# Reading a minibinder's interface with a RING-type domain

The target is a RING-type domain-containing protein from Lentinula, possibly one domain of the full protein.

Target sequence: MLNISVVKVAGIEKQLAEALEELDAAKEKIGRYEAAVEEDLSCDVCTLPAWQPCILPCGHSMCADCLYEDARHRRLSGRAIYSMKCGYCRSRITRAPIVSFDWQRRVDAMALEKGIPIPKRNPFKWPPAGTPKNHRSRIV

Starting binder sequence: MPGVEILEILRRKYLSWFLIKEDGKYYLEKVFYEKGKPKEIIREPRISKYFVNLIIRKRKEKEQ

Every structure and every effect on binding described here is a computer prediction, not a measurement.

## The binder's strands and the start of its helix

Problem. What does R11H, in the binder's first strand, do to the starting design?

Solution. The modelled interface deteriorates. R11 forms salt bridges with target D40 and D44, whereas H11 has no lasting contact, and the pose shifts. Histidine is probably too short and too weakly charged to hold these carboxylates.

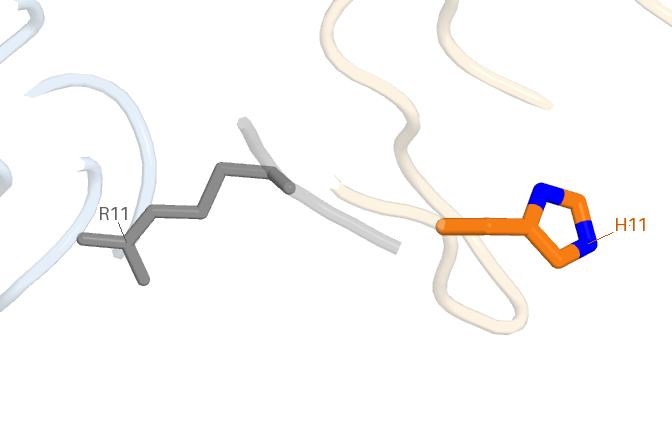
R11H, with the old binder overlaid on the new pose and no target residue near enough to draw; close-ups show old side chains in gray, new in orange and target residues in blue. Here and below, any dashes link polar atoms that lie close in one sampled model; the discussion ignores those that don't recur across predictions.

Problem. How does the starting design take Y14L in a loop together with F51W in the helix?

Solution. The modelled interface deteriorates sharply, and no reliable pose emerges. Y14 only grazes target A36, but F51 nestles among target V45, M62, G87 and Y88. Tryptophan may overfill that site, although the two replacements cannot be separated.

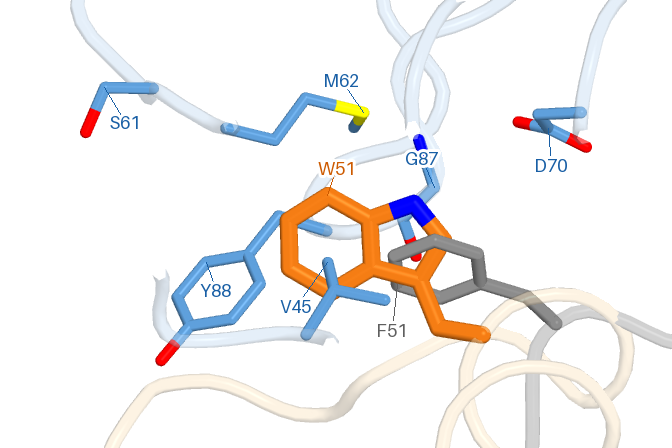
F51W beside target V45, M62, D70, G87 and Y88.

Problem. What follows from R11A with P45E and R46K, around the fourth strand?

Solution. This variant's modelled interface deteriorates. K46 gains packing on target C89 and R90 and a backbone hydrogen bond to R90, while E45 loses proline's faint touch on target C89. A11 cannot make arginine's salt bridges, a plausible cost given R11H.

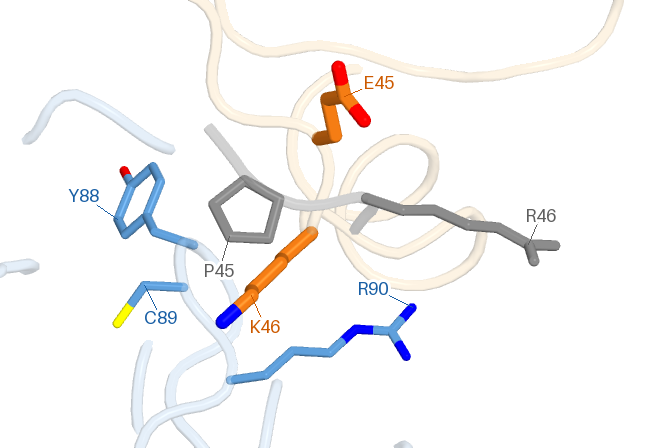
R46K and P45E near target Y88, C89 and R90.

Problem. What if the helix receives F51I and R57V?

Solution. The modelled interface deteriorates greatly, leaving the binder's placement uncertain. The variant gives up both the ring in the target's V45/M62/Y88 pocket and R57's salt bridge to target E69. Branched isoleucine may fill a flat ring's space poorly, but it is not tested alone.

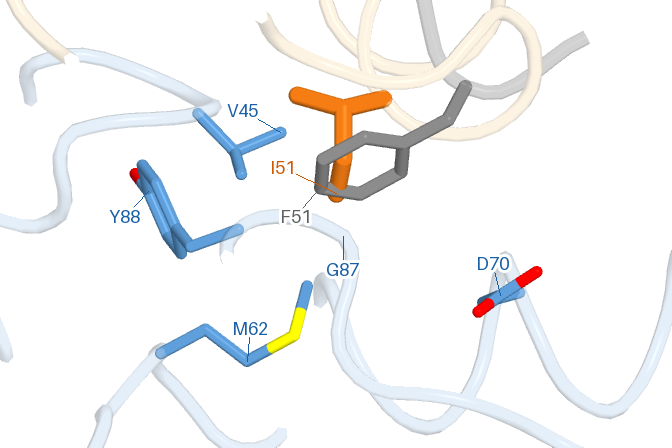
F51I among target V45, M62, D70, G87 and Y88.

## The helix and the face of the sheet

Problem. How does K58R, further along the helix, fare?

Solution. The modelled interface improves, and this variant becomes the running best. R58 keeps lysine's packing on target V45, C66 and E69, but loses the touch on C46 and the salt bridge to E69. The pose shifts, bringing binder Y14 against target E28 and G31, with a hydrogen bond to E28. The benefit may come from this reseating, since the local contacts do not explain it.

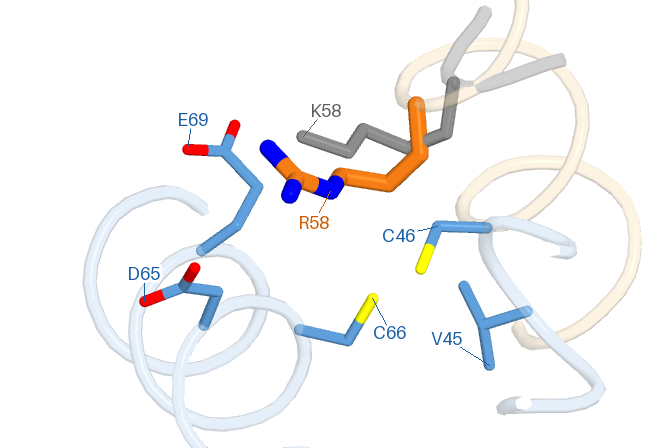
K58R with target V45, C46, D65, C66 and E69.

Problem. What happens when K13M, L28Y and E61D are added to the running best?

Solution. Here the modelled interface deteriorates. Loop residue M13 finds target R32, and shortening helix residue 61 ends a like-charge approach to target E69. However, L28 in the third strand packs on target D44, whereas Y28 only brushes D44 and Y88. Binder Y14 also leaves target E28. These losses may outweigh the gains.

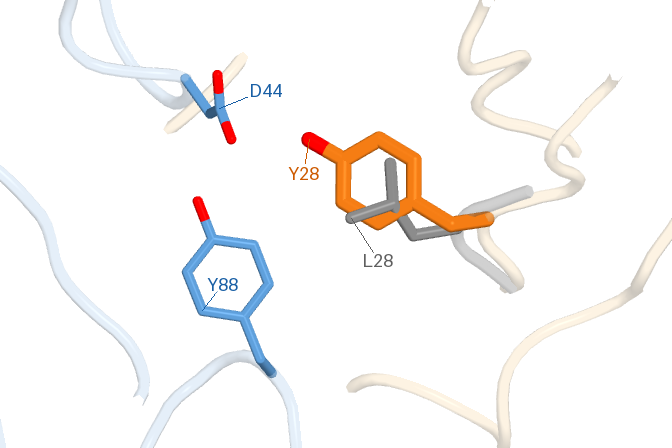
L28Y by target D44 and Y88, with the old binder overlaid on the new pose.

Problem. What is the effect of W17D in the second strand plus R57S?

Solution. The modelled interface deteriorates. W17 rests on target T47, and R57 pairs with target E69 and packs on H73; neither replacement keeps a steady contact. The binder moves, and its Y14 leaves target E28 and G31. Aspartate is probably a poor substitute for a ring facing this acidic region.

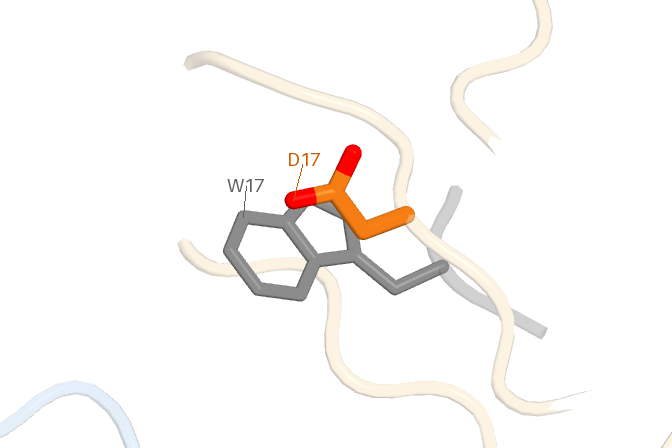
W17D, with the old binder overlaid on the new pose and no target residue near enough to draw.

Problem. How does a variant with F32V in the third strand, R58K and E61R compare?

Solution. Its modelled interface deteriorates. K58 recovers the salt bridge to target E69, which R61 merely grazes, and binder R11 pairs with target D40 and D44. Yet V32 loses phenylalanine's packing on target A35, A36 and E39, and binder Y14 loses its hold as the pose shifts. Added salt bridges apparently do not make up for lost aromatic packing here.

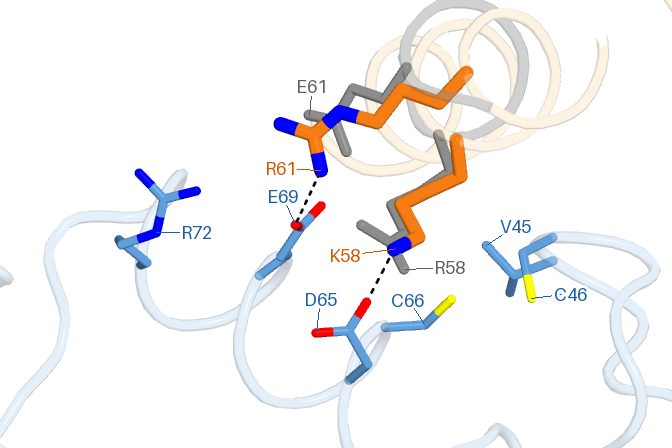
R58K and E61R near target D65, C66, E69 and R72.

Problem. What do K30V and E34H in the third strand do alongside L54V in the helix?

Solution. The modelled interface deteriorates markedly. V30 loses lysine's salt bridges to target E39 and D44, and H34 loses glutamate's contact with target R32. In the shifted pose, V54 leaves target V45 and lies against E69, D70 and H73. Lost charge pairing is a likely contributor, though no replacement is isolated.

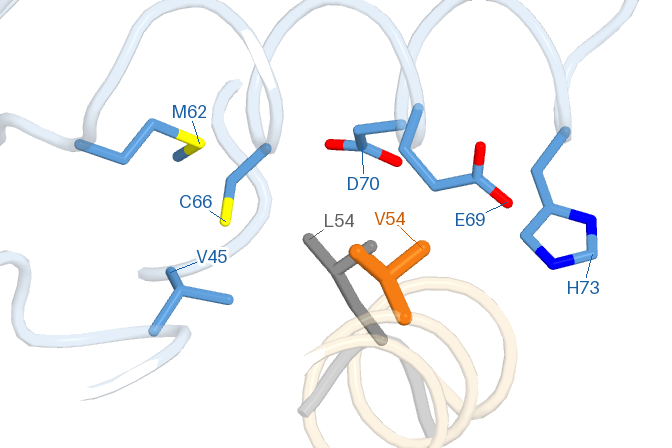
L54V with target V45, E69, D70 and H73.

## The strands and their loops

Problem. What comes of W17Y with the loop replacement R46V?

Solution. The modelled interface improves, and both replacements enter the running best. Y17 keeps tryptophan's packing on target T47, while V46 packs on target Y88, which arginine scarcely reached. Binder E34 gains a salt bridge to target R32, and binder E44 a hydrogen bond to target H60. A smaller ring and a compact nonpolar group may let the sheet settle more closely.

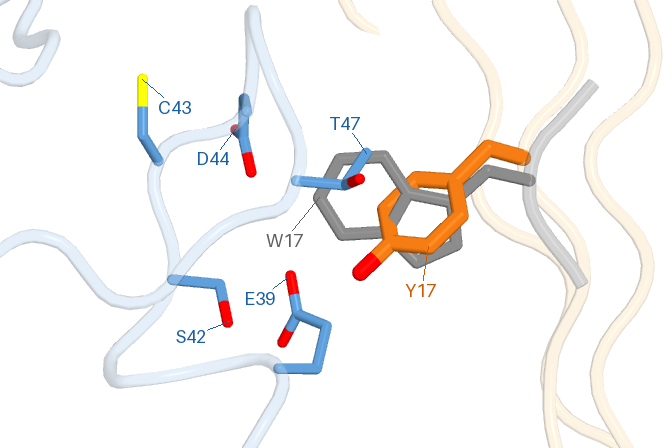
W17Y near target E39, D44 and T47.

Problem. How does the running best respond to Y14E, F32I and, in the fourth strand, E44D?

Solution. The modelled interface deteriorates severely, with no trustworthy pose. Y14 had lain on target G31, R32 and A35, F32 on target E39, and binder E44 had reached target H60 and Y88. Removing two rings and shortening a hydrogen-bonding side chain probably weakens several footholds at once.

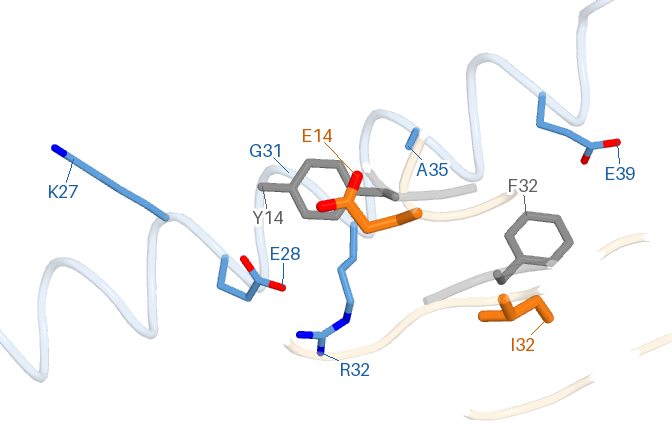
Y14E and F32I, overlaid on the earlier pose, near target G31, R32, A35 and E39.

Problem. What about P45E, I47Q in the following loop, and K62A near the binder's end?

Solution. With these, the modelled interface improves, and all three join the running best. Q47 retains isoleucine's packing on target Y88, C89 and R90, and its backbone now hydrogen-bonds to G87 as well as Y88. E45, like proline, hardly touches the target. A62 loses a hydrogen bond to target T47 but stays on L48. Better backbone pairing is a plausible, unisolated cause.

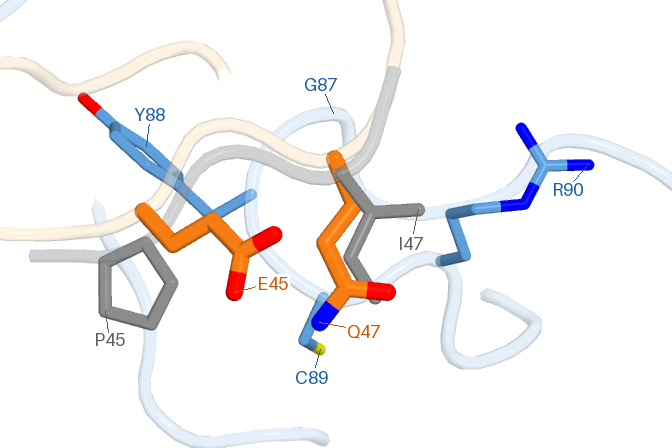
I47Q and P45E beside target G87, Y88, C89 and R90.

## The helix and its neighbouring strands

Problem. What results from F51S combined with R58N?

Solution. The modelled interface deteriorates drastically, and the pose becomes unreliable. F51 had filled the pocket by target V45, M62 and Y88, while R58 stretched across target V45, C46, D65, C66 and E69. Short polar side chains presumably cover neither surface.

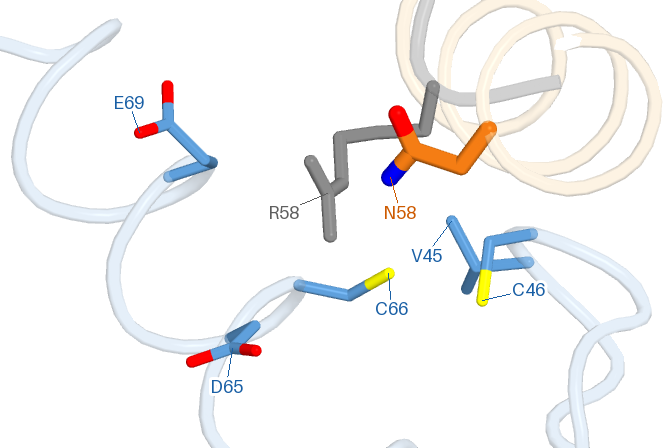
R58N, overlaid on the earlier pose, with target V45, C46, D65, C66 and E69.

Problem. How do L15E in the second strand and I55N in the helix fare together?

Solution. A large deterioration of the modelled interface follows, without a dependable pose. L15 had packed on target E39, and I55 on target V45. Glutamate could repel the first, and asparagine offers little nonpolar surface to the second; either could be responsible.

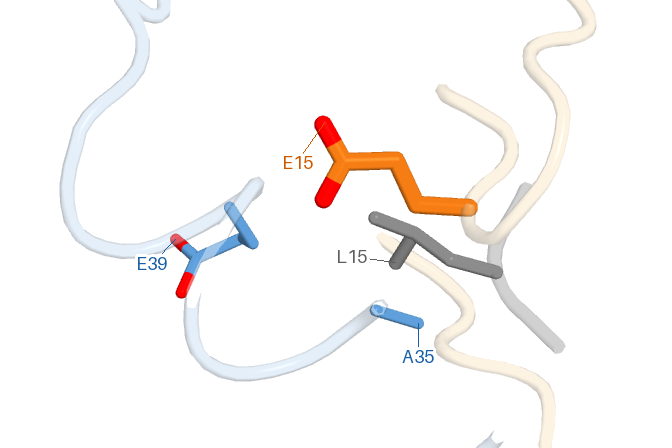
L15E, overlaid on the earlier pose, near target A35 and E39.

Problem. What does E8H in the first strand change?

Solution. The modelled interface improves, so H8 is carried forward. Neither side chain touches the target steadily. Binder Y17 gains packing on target E39, while binder K35 loses packing on target E28. The contacts give no clear explanation, though less negative charge may suit this acidic surface.

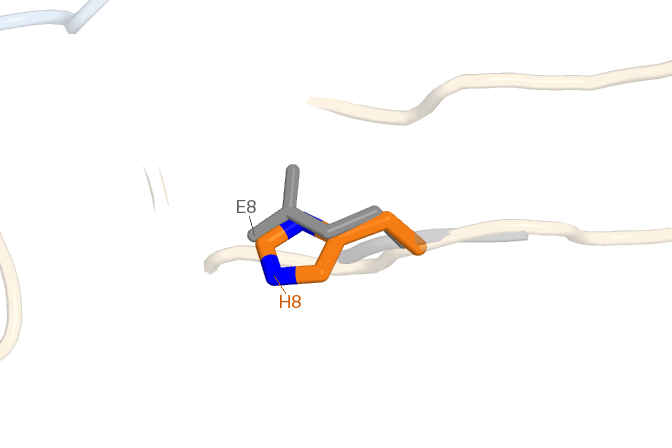
E8H, with no target residue near enough to draw.

Problem. What happens with Y17R, Q47D and R58W?

Solution. The modelled interface deteriorates substantially. R17 gains salt bridges to target E39 and D44, and D47 gains one to target R90. But D47 loses its packing and backbone pairing with target Y88, and W58 leaves target V45 and C66. Binder L28 and E44 lose their contacts with target Y88 and H60, respectively. Close fit seems to matter more than the new charge pairs.

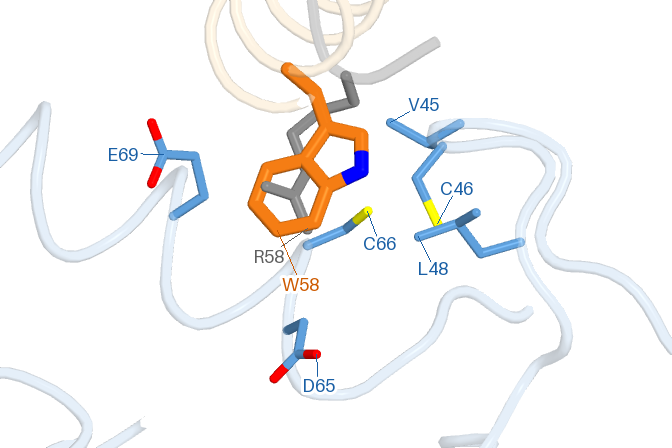
R58W among target V45, C46, D65, C66 and E69.

## The fourth strand and the side of the helix

Problem. How does E45A compare with the running best?

Solution. The modelled interface is essentially unchanged, and E45 stays. Both side chains only skim target Y88. This suggests that the glutamate side chain contributed little when it arrived with I47Q and K62A.

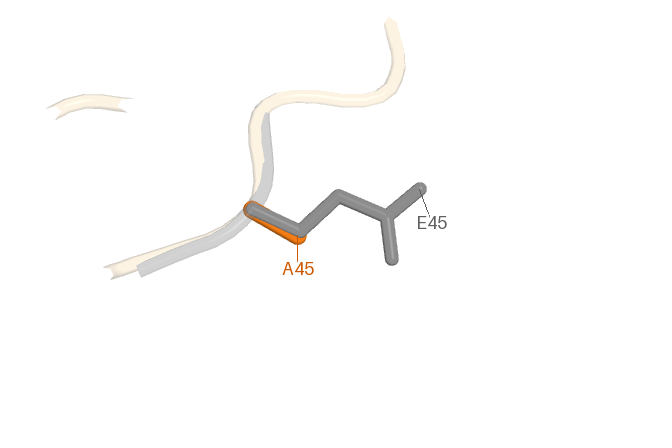
E45A, with no target residue near enough to draw.

Problem. What does R57A do on its own?

Solution. The modelled interface holds about level, and R57 is kept. Alanine loses the hydrogen bond and packing with target H73, but also ends a like-charge approach to target R72, so the effects may cancel. This casts suspicion on F51I and W17D in the earlier paired variants, although those had different backgrounds.

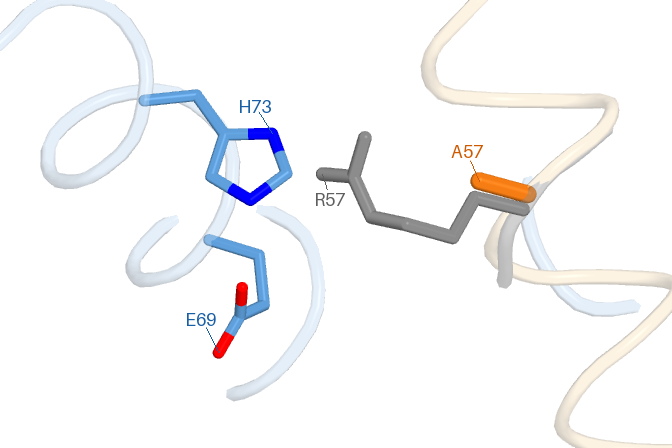
R57A beside target E69 and H73.

## What this target wants from a binder

The overall best carries E8H, W17Y, P45E, R46V, I47Q, K58R and K62A. Its modelled interface is confidently placed and greatly improved over the start.

Final binder sequence: MPGVEILHILRRKYLSYFLIKEDGKYYLEKVFYEKGKPKEIIREEVQSKYFVNLIIRRRKEAEQ

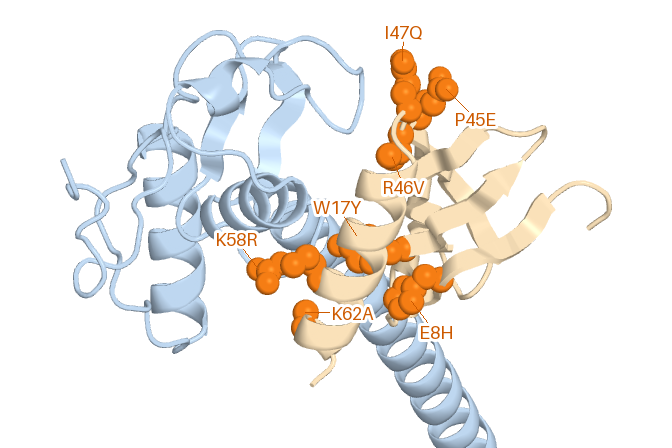
The final complex, with the target pale blue, the binder pale orange and side chains that differ from the start as orange spheres.

On the binder's helix, the predictions favor phenylalanine at 51 in the target's V45/M62/Y88 pocket, nonpolar L54 and I55 beside it, and arginine at 58 across target V45, C66 and E69. Binder R59, never varied, hydrogen-bonds to the backbone of target D44 and V45.

Across the sheet and loops, they favor rings at binder 14, 17 and 32, leucines at 15 and 28, and K30 facing target E39 and D44. Binder E34 pairs with target R32, and binder E44 reaches target H60. Compact V46 and neutral Q47 suit the target's G87–R90 loop, where backbone pairing persists. Binder positions 45 and 57 tolerate alanine.

The predictions disfavor resizing F51, placing acids at binder 15 or 17, and trading packing or backbone hydrogen bonds for salt bridges. Most of these preferences come from combined replacements, so they are firmer for groups of positions than for any single residue.